# Designing a nanobody against a YdhG-like protein

The starting design is a 125-residue nanobody that rests all three of its binding loops, CDR1, CDR2 and CDR3, on a largely helical face of a bacterial YdhG-like domain-containing protein.

Target sequence: MTIIANYIRQQPQHQTQLTEIYQAILAVVPQETTEKIAYGMPTFYLNGNLVHFAAAKQHLGFYPTPSAIQRFSKELRPFKTSKGAIQFPYTQELPLSLIQEIVKFRVQENMKTGSH

Starting nanobody: QVQLQESGGGLVQAGGSLRLSCAASGRSGRPLAMGWYRQAPGKEREFVATINVIEIANYADSVKGRFTISRDNAKNTVYLQMNSLKPEDTAVYYCAANYKFNYGSPRNERLYDYWGQGTQVTVSS

This is the structural model for those sequences.
Amino acid sequence: MTIIANYIRQQPQHQTQLTEIYQAILAVVPQETTEKIAYGMPTFYLNGNLVHFAAAKQHLGFYPTPSAIQRFSKELRPFKTSKGAIQFPYTQELPLSLIQEIVKFRVQENMKTGSH
Amino acid sequence: QVQLQESGGGLVQAGGSLRLSCAASGRSGRPLAMGWYRQAPGKEREFVATINVIEIANYADSVKGRFTISRDNAKNTVYLQMNSLKPEDTAVYYCAANYKFNYGSPRNERLYDYWGQGTQVTVSS
Repeated sequence: MTIIANYIRQQPQHQTQLTEIYQAILAVVPQETTEKIAYGMPTFYLNGNLVHFAAAKQHLGFYPTPSAIQRFSKELRPFKTSKGAIQFPYTQELPLSLIQEIVKFRVQENMKTGSH
Repeated sequence: QVQLQESGGGLVQAGGSLRLSCAASGRSGRPLAMGWYRQAPGKEREFVATINVIEIANYADSVKGRFTISRDNAKNTVYLQMNSLKPEDTAVYYCAANYKFNYGSPRNERLYDYWGQGTQVTVSS
């Protein structure tokens, strides 16, 4: 069991939404992407931290970096955002297609800064 | 493209055990779900077991308590441990994999875009 899968299994109250975002990210990242815990959060790593997510009390937190939030600011209008964080309320369906586009953008950023 | 390679089938006496393996290769990324289906002669292919990325398994009622599905995400490989085998378990066992997110039931055969060639399991009485 991976470290993120273990985190999700420890969150039965929000397991469905956490599993959804985990699967959505996995579907769009390269095979060499790895998993770790950073800042106490599930983290995808690809030539640096890629994105983070975590269960909060009232929302799923998604942390794709400030550059991604700026790039997708129009699409993110329905959601509460800060410099590096997006809040997805548990009372609503996750915008999984938008999350996937944000992650694809982050993959491109990280691949450009680390030629392999 | 994606290739699914099954192994571990064979002939076994009733009450015996077999362990099936299926490795996915040919594409980057990790399958979101992997599973096993089986088809006996003259019958429709039927669901046996599936497992998702957080290792939550689902089983057909006919195999619960006897079969155990597991996965190794590092190797993109799924396993089916089959214990207490019965003649009714005789079938070709197919590995299936899904890489696309969707909301469908994990038991739904249409969820799985990629299928192996199958491995024969024969349980003699």

Every structure here is computer-generated, and every effect on binding is predicted from those structures rather than measured. Residues are numbered sequentially along each chain, not by an antibody scheme.

In CDR1, Arg30 forms a hydrogen bond with target Tyr22 and a salt bridge with target Glu35. In CDR2, Val53 lies against target Tyr22, Gln23 and Leu26, while Ile54 nestles among target Ala5, Ile8, Gln15, Thr19 and Tyr22. In CDR3, Phe101 and Tyr103 both meet target Leu96. Each mutant is made from the best design so far, called the parent, and compared with it. Mutations are always in the nanobody.

1. Do isoleucine in place of Arg30, glutamate in place of Ile54 and glutamine in place of Ile56 give the target a stronger partner? No, a far weaker one is predicted, with no reliable binding pose. Isoleucine cannot supply Arg30's polar bonds, and glutamate brings a charge into Ile54's partly nonpolar niche. Either could be costly, but the three mutations cannot be judged separately.

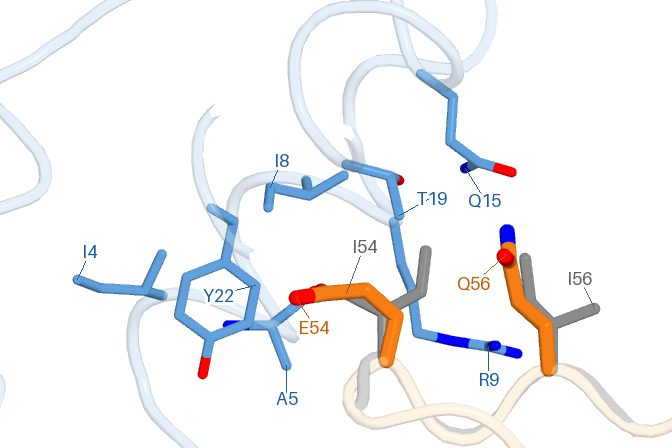
Glutamate in place of Ile54 and glutamine in place of Ile56 are laid onto the parent's pose near target Ile8, Arg9 and Tyr22, with old side chains gray, new ones orange and target residues blue. In every panel, a dashed line is a polar contact in that particular model; a bond that most other predictions lack is treated as absent in the text.

2. What impact do alanine in place of Pro31 and proline in place of Phe101 have on binding? A positive one is predicted, and this mutant becomes the parent. Position 31 in CDR1 has no lasting contact before or after. Phe101 lies against target Glu20, Gln23 and Leu96, whereas the compact proline meets target Gln23, Ala24 and Ala27. Both mutations alter backbone freedom, so loop shape may matter, but neither earns the credit alone.

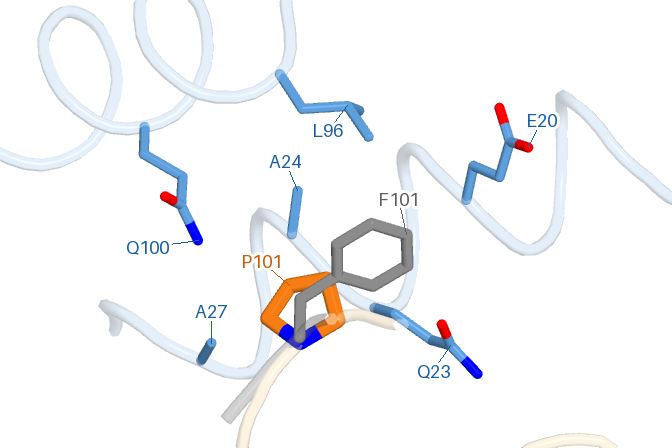
Proline in place of Phe101 is shown near target Glu20, Gln23, Ala24, Ala27 and Leu96.

3. Are threonine in place of Ser28, leucine in place of Val53 and phenylalanine in place of Pro101 harmful or helpful to the complex? Very harmful, by prediction, leaving no dependable pose. In the parent, Ser28 touches target Gln31, Val53 touches target Tyr22, and Pro101 sits against a target helix. All three replacements are larger, so crowding is possible, though the culprit is unknown.

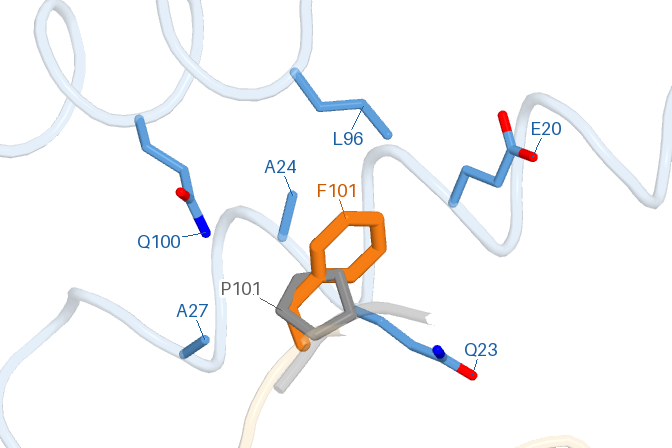
Phenylalanine in place of Pro101 is shown near target Gln23, Ala24 and Ala27.

4. Does phenylalanine in place of both Pro101 and Tyr103 compromise recognition of the target? No, modelled recognition is about the same, and the parent stays. Position 101 trades target Ala27 for Leu96, and the ring at 103 still meets target Leu96 without its hydroxyl. One set of nonpolar contacts seems to serve about as well as the other.

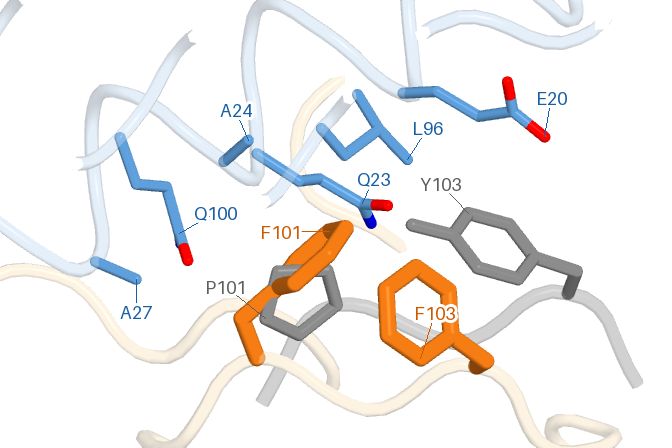
Phenylalanines in place of Pro101 and Tyr103 are shown near target Gln23, Ala24 and Leu96.

5. Is glycine in place of Arg30 expected to enhance or reduce affinity? It is expected to reduce it greatly, and no convincing pose emerges. The parent's arginine bonds to target Tyr22, pairs with target Glu35 and leans on target Leu26. Glycine has no side chain for any of this, which suggests that Arg30 anchors CDR1.

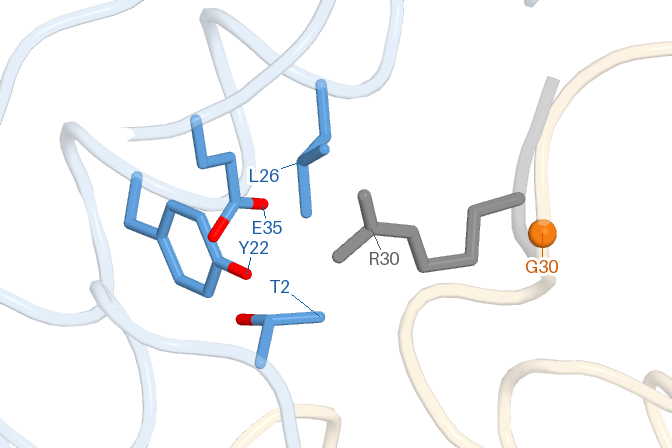
Glycine in place of Arg30 is shown near target Tyr22, Leu26 and Glu35.

6. Does asparagine in place of Arg30 make a stronger partner than the parent? No, the prediction is a far weaker one, again without a reliable pose. Asparagine can form hydrogen bonds, but it is short and neutral. The patch around target Tyr22 and Glu35 probably calls for arginine's reach, its charge or both.

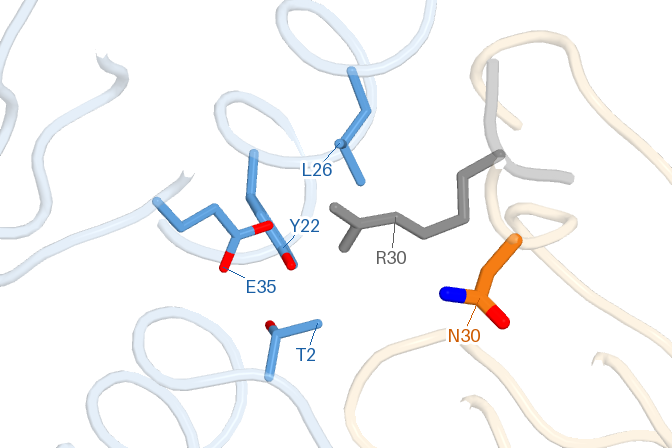
Asparagine in place of Arg30 is shown near target Tyr22, Leu26 and Glu35.

7. How does threonine in place of Asn102 affect binding? Positively, by prediction, and the mutation is carried forward. Asparagine grazes target Gln23, and threonine only brushes target Glu20, Gln23 and Leu96. Its neighbor Tyr103, however, gains contact with target Glu93 and a hydrogen bond to the backbone of target Leu94. The branched threonine may steady CDR3, outweighing the loss of Glu55's bond to target Met1 and Pro101's contact with target Ala27.

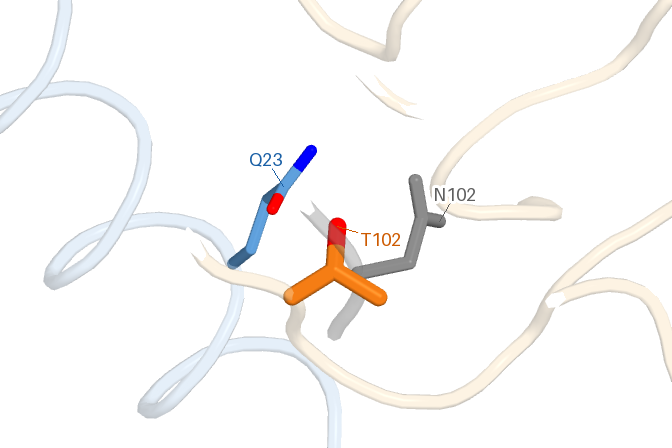
Threonine in place of Asn102 is shown near target Gln23.

8. Does serine in place of Tyr103 harm or help the complex? It is predicted to do great harm. Tyrosine reaches target Glu93, Leu94 and Leu96, while the small serine holds no steady contact. The nanobody shifts, and Arg30 loses its salt bridge to target Glu35. New CDR1 hydrogen bonds to the target backbone apparently fail to compensate.

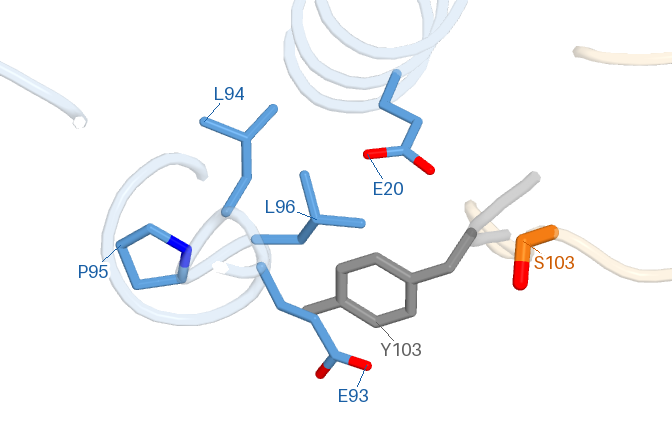
Serine in place of Tyr103 is shown near target Glu93, Leu94 and Leu96.

9. Does tryptophan in place of Glu55 compromise recognition? No, predicted recognition is essentially unaffected, and the parent is kept. Both residues touch target Met1 and bond through their backbone to target Arg9. The large ring adds contact with target Thr2 and Ala5, while the nanobody's Ile56 loses target Gln15. Covering more of this edge seems to earn little.

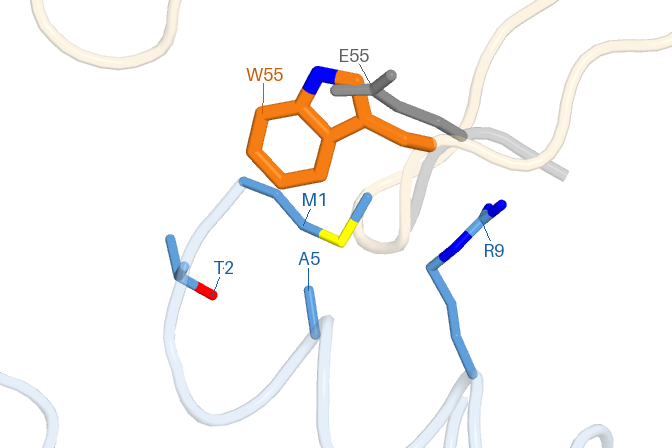
Tryptophan in place of Glu55 is shown near target Met1, Thr2, Ala5 and Arg9.

10. Is asparagine in place of Ala33 expected to raise or lower affinity? It is expected to raise it, making this the new parent. Alanine has no lasting contact, whereas asparagine forms a hydrogen bond with target Gln23, a natural partner since both amides can donate and accept. Thr102 also gains a backbone bond to that glutamine and Pro101 reaches target Leu96, although Ile54 loses target Gln15. The bonding around target Gln23 probably explains the gain.

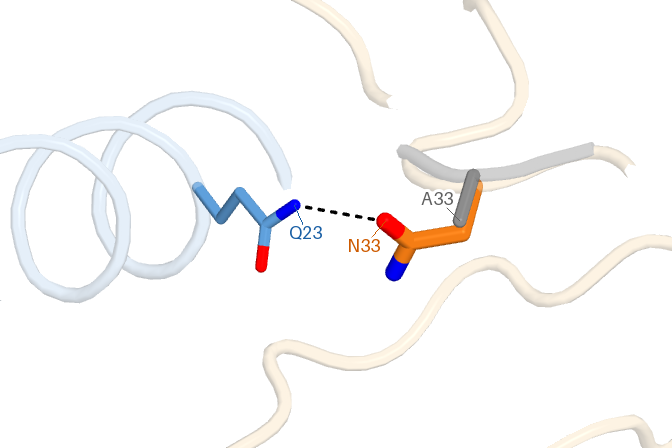
Asparagine in place of Ala33 is shown near target Gln23.

11. On this parent, does serine in place of Tyr103 give the target a stronger partner? No, a far weaker one is predicted. Here tyrosine lies against target Glu20, Glu93, Leu94 and Leu96 and bonds to the backbone of both leucines. Serine keeps none of this. Asn33 also loses its bond to target Gln23, and Pro101 parts from target Gln23 and Leu96, suggesting that the ring supports nearby contacts.

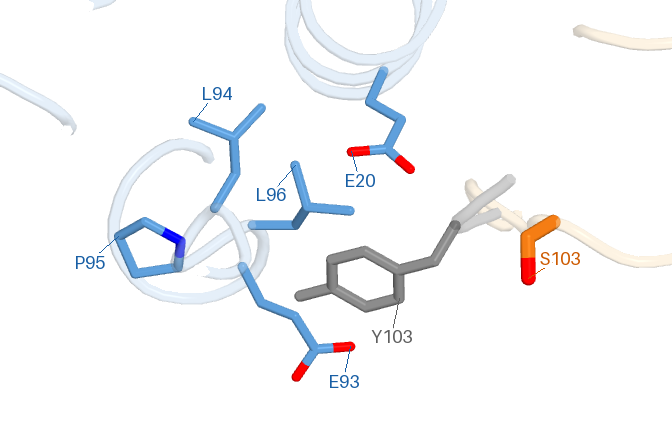
Serine in place of Tyr103 is shown near target Glu20, Glu93, Leu94 and Leu96.

12. What is the impact on binding of isoleucine in place of Gly29, serine in place of Tyr103 and tryptophan in place of Tyr112? It is predicted to be positive, and all three are carried forward. Serine only skims target Glu20, and positions 29 and 112 have no steady contact before or after. The pose shifts: Arg27 bonds to the backbone of target Ala27, and Arg30 bonds to that of target Pro30 and lies against target Gln31, while the nanobody's Leu32, Val53 and Ile56 give up some contact. Since serine alone hurts this parent, one or both companions must offset it, perhaps by reshaping the loops.

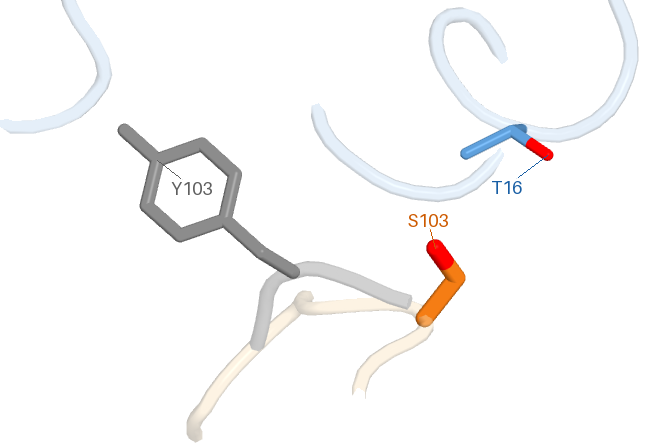
Serine in place of Tyr103 is shown near target Thr16, with the previous nanobody laid onto the new pose.

13. Is glycine in place of Ala31 harmful or helpful to the complex? Harmful, according to the prediction. The backbone hydrogen bond to target Gln23 survives, but contact with target Leu26 and Ala27 disappears. Alanine's methyl group appears to fill a small nonpolar space, and glycine may also loosen the loop.

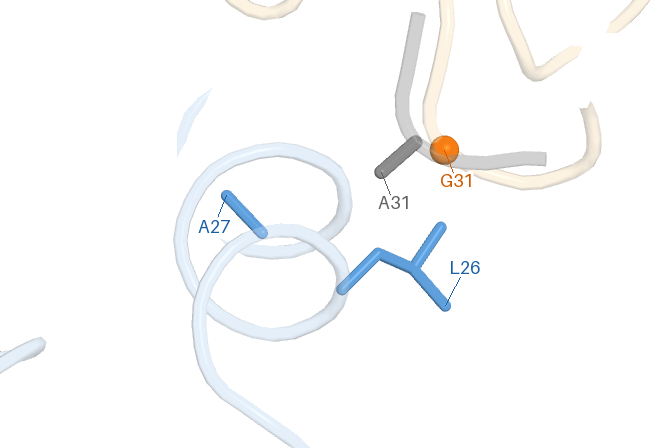
Glycine in place of Ala31 is shown near target Leu26 and Ala27.

14. Do valine in place of Ser28 and asparagine in place of Ile54 compromise recognition? Yes, predicted recognition suffers badly. Valine meets target Gln31 more fully than serine does. Asparagine keeps target Ala5 and bonds to target Thr19, but gives up target Ile8, Arg9, Gln15 and Tyr22. Hydrogen bonds appear elsewhere, while Arg27 loses its own. Lost nonpolar packing at 54 is a plausible cause, though neither mutation is tested alone.

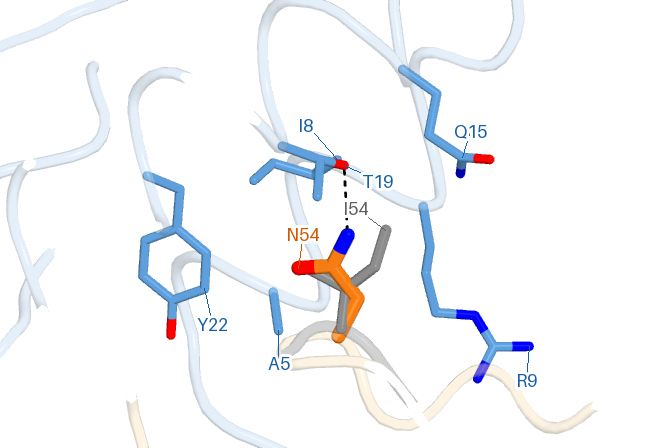
Asparagine in place of Ile54 is shown near target Ala5, Ile8, Thr19 and Tyr22.

15. Is valine in place of Glu55 expected to enhance or reduce affinity? It is expected to do neither, so the parent stays. Glutamate now only grazes target Met1 and Arg9. Valine bonds to that arginine through its backbone, which requires no particular side chain, and Thr102 gains a bond to target Glu20. As with tryptophan, position 55 appears tolerant.

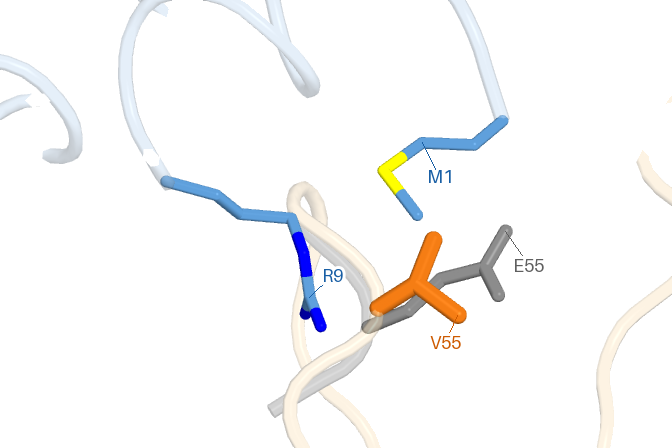
Valine in place of Glu55 is shown near target Met1 and Arg9.

16. Do glycine in place of Ala31 and phenylalanine in place of Leu111 make a stronger partner? No, a weaker one is predicted. Neither residue at 111 has a steady target contact. Glycine again gives up target Leu26 and Ala27, and Arg30 no longer rests against target Gln31. The result resembles that of glycine alone, with no sign of rescue.

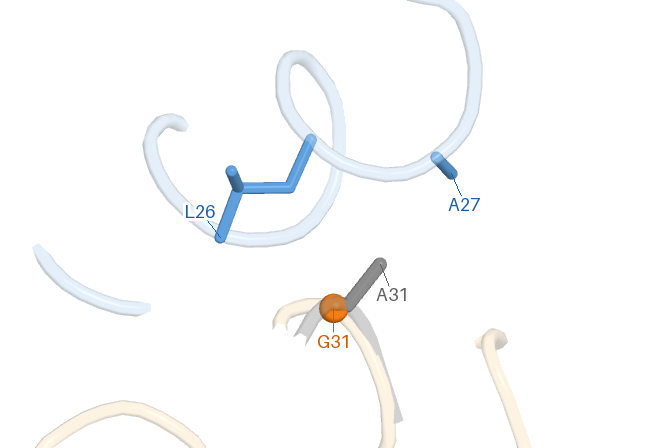
Glycine in place of Ala31 is shown beside target Leu26 and Ala27.

17. How would you describe the impact of glutamate in place of Arg27 on binding? Negligible, by prediction, and the parent is retained. Arginine's hydrogen bond to the backbone of target Ala27 is lost, and glutamate finds no lasting partner. That bond seems dispensable, even with the charge reversed.

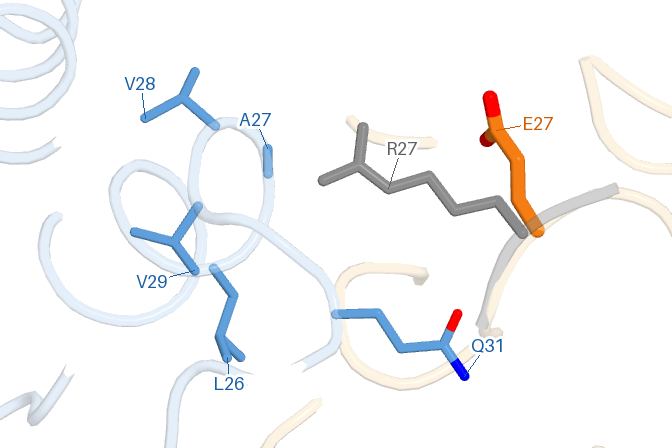
Glutamate in place of Arg27 is shown near target Ala27, Val29 and Gln31.

The best design overall is mutant 12, which has a confidently modelled interface and is predicted to bind far better than the start. It carries isoleucine in place of Gly29, alanine in place of Pro31, asparagine in place of Ala33, proline in place of Phe101, threonine in place of Asn102, serine in place of Tyr103 and tryptophan in place of Tyr112.

Final nanobody: QVQLQESGGGLVQAGGSLRLSCAASGRSIRALNMGWYRQAPGKEREFVATINVIEIANYADSVKGRFTISRDNAKNTVYLQMNSLKPEDTAVYYCAANYKPTSGSPRNERLWDYWGQGTQVTVSS

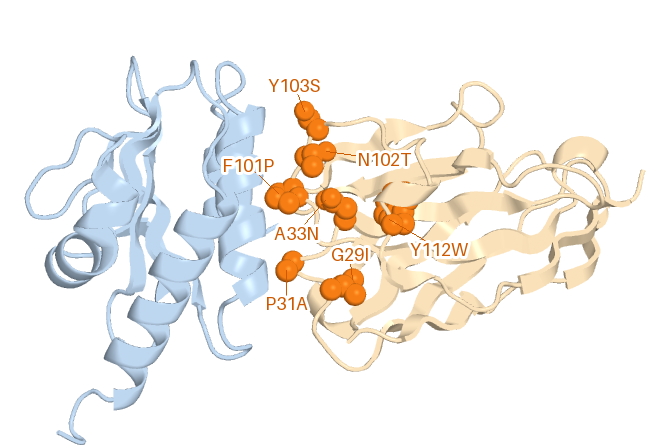
The whole final complex is shown with the target pale blue, the nanobody pale orange and the side chains that differ from the start as orange spheres.

What does this target want from a binder? In CDR1, the predictions favor a long, positively charged arginine at 30, which in the final design bonds to the backbone of target Pro30, Gln31 and Thr33. They also favor a small nonpolar alanine at 31 against target Leu26 and Ala27, and an amide at 33 to pair with target Gln23. In CDR2, they favor keeping the nonpolar Val53 and Ile54 against target Tyr22 and its surroundings, although that evidence comes from combined mutations. In CDR3, they favor threonine at 102 and accommodate proline at 101 against target Glu20, Gln23 and Leu96.

Nanobody positions 27 and 55 tolerate the replacements tried. The predictions argue against glycine or asparagine at 30, glycine at 31 and probably polar residues at 54. They also disfavor shrinking Tyr103 to serine on its own, a mutation that succeeds here only alongside Ile29 and Trp112.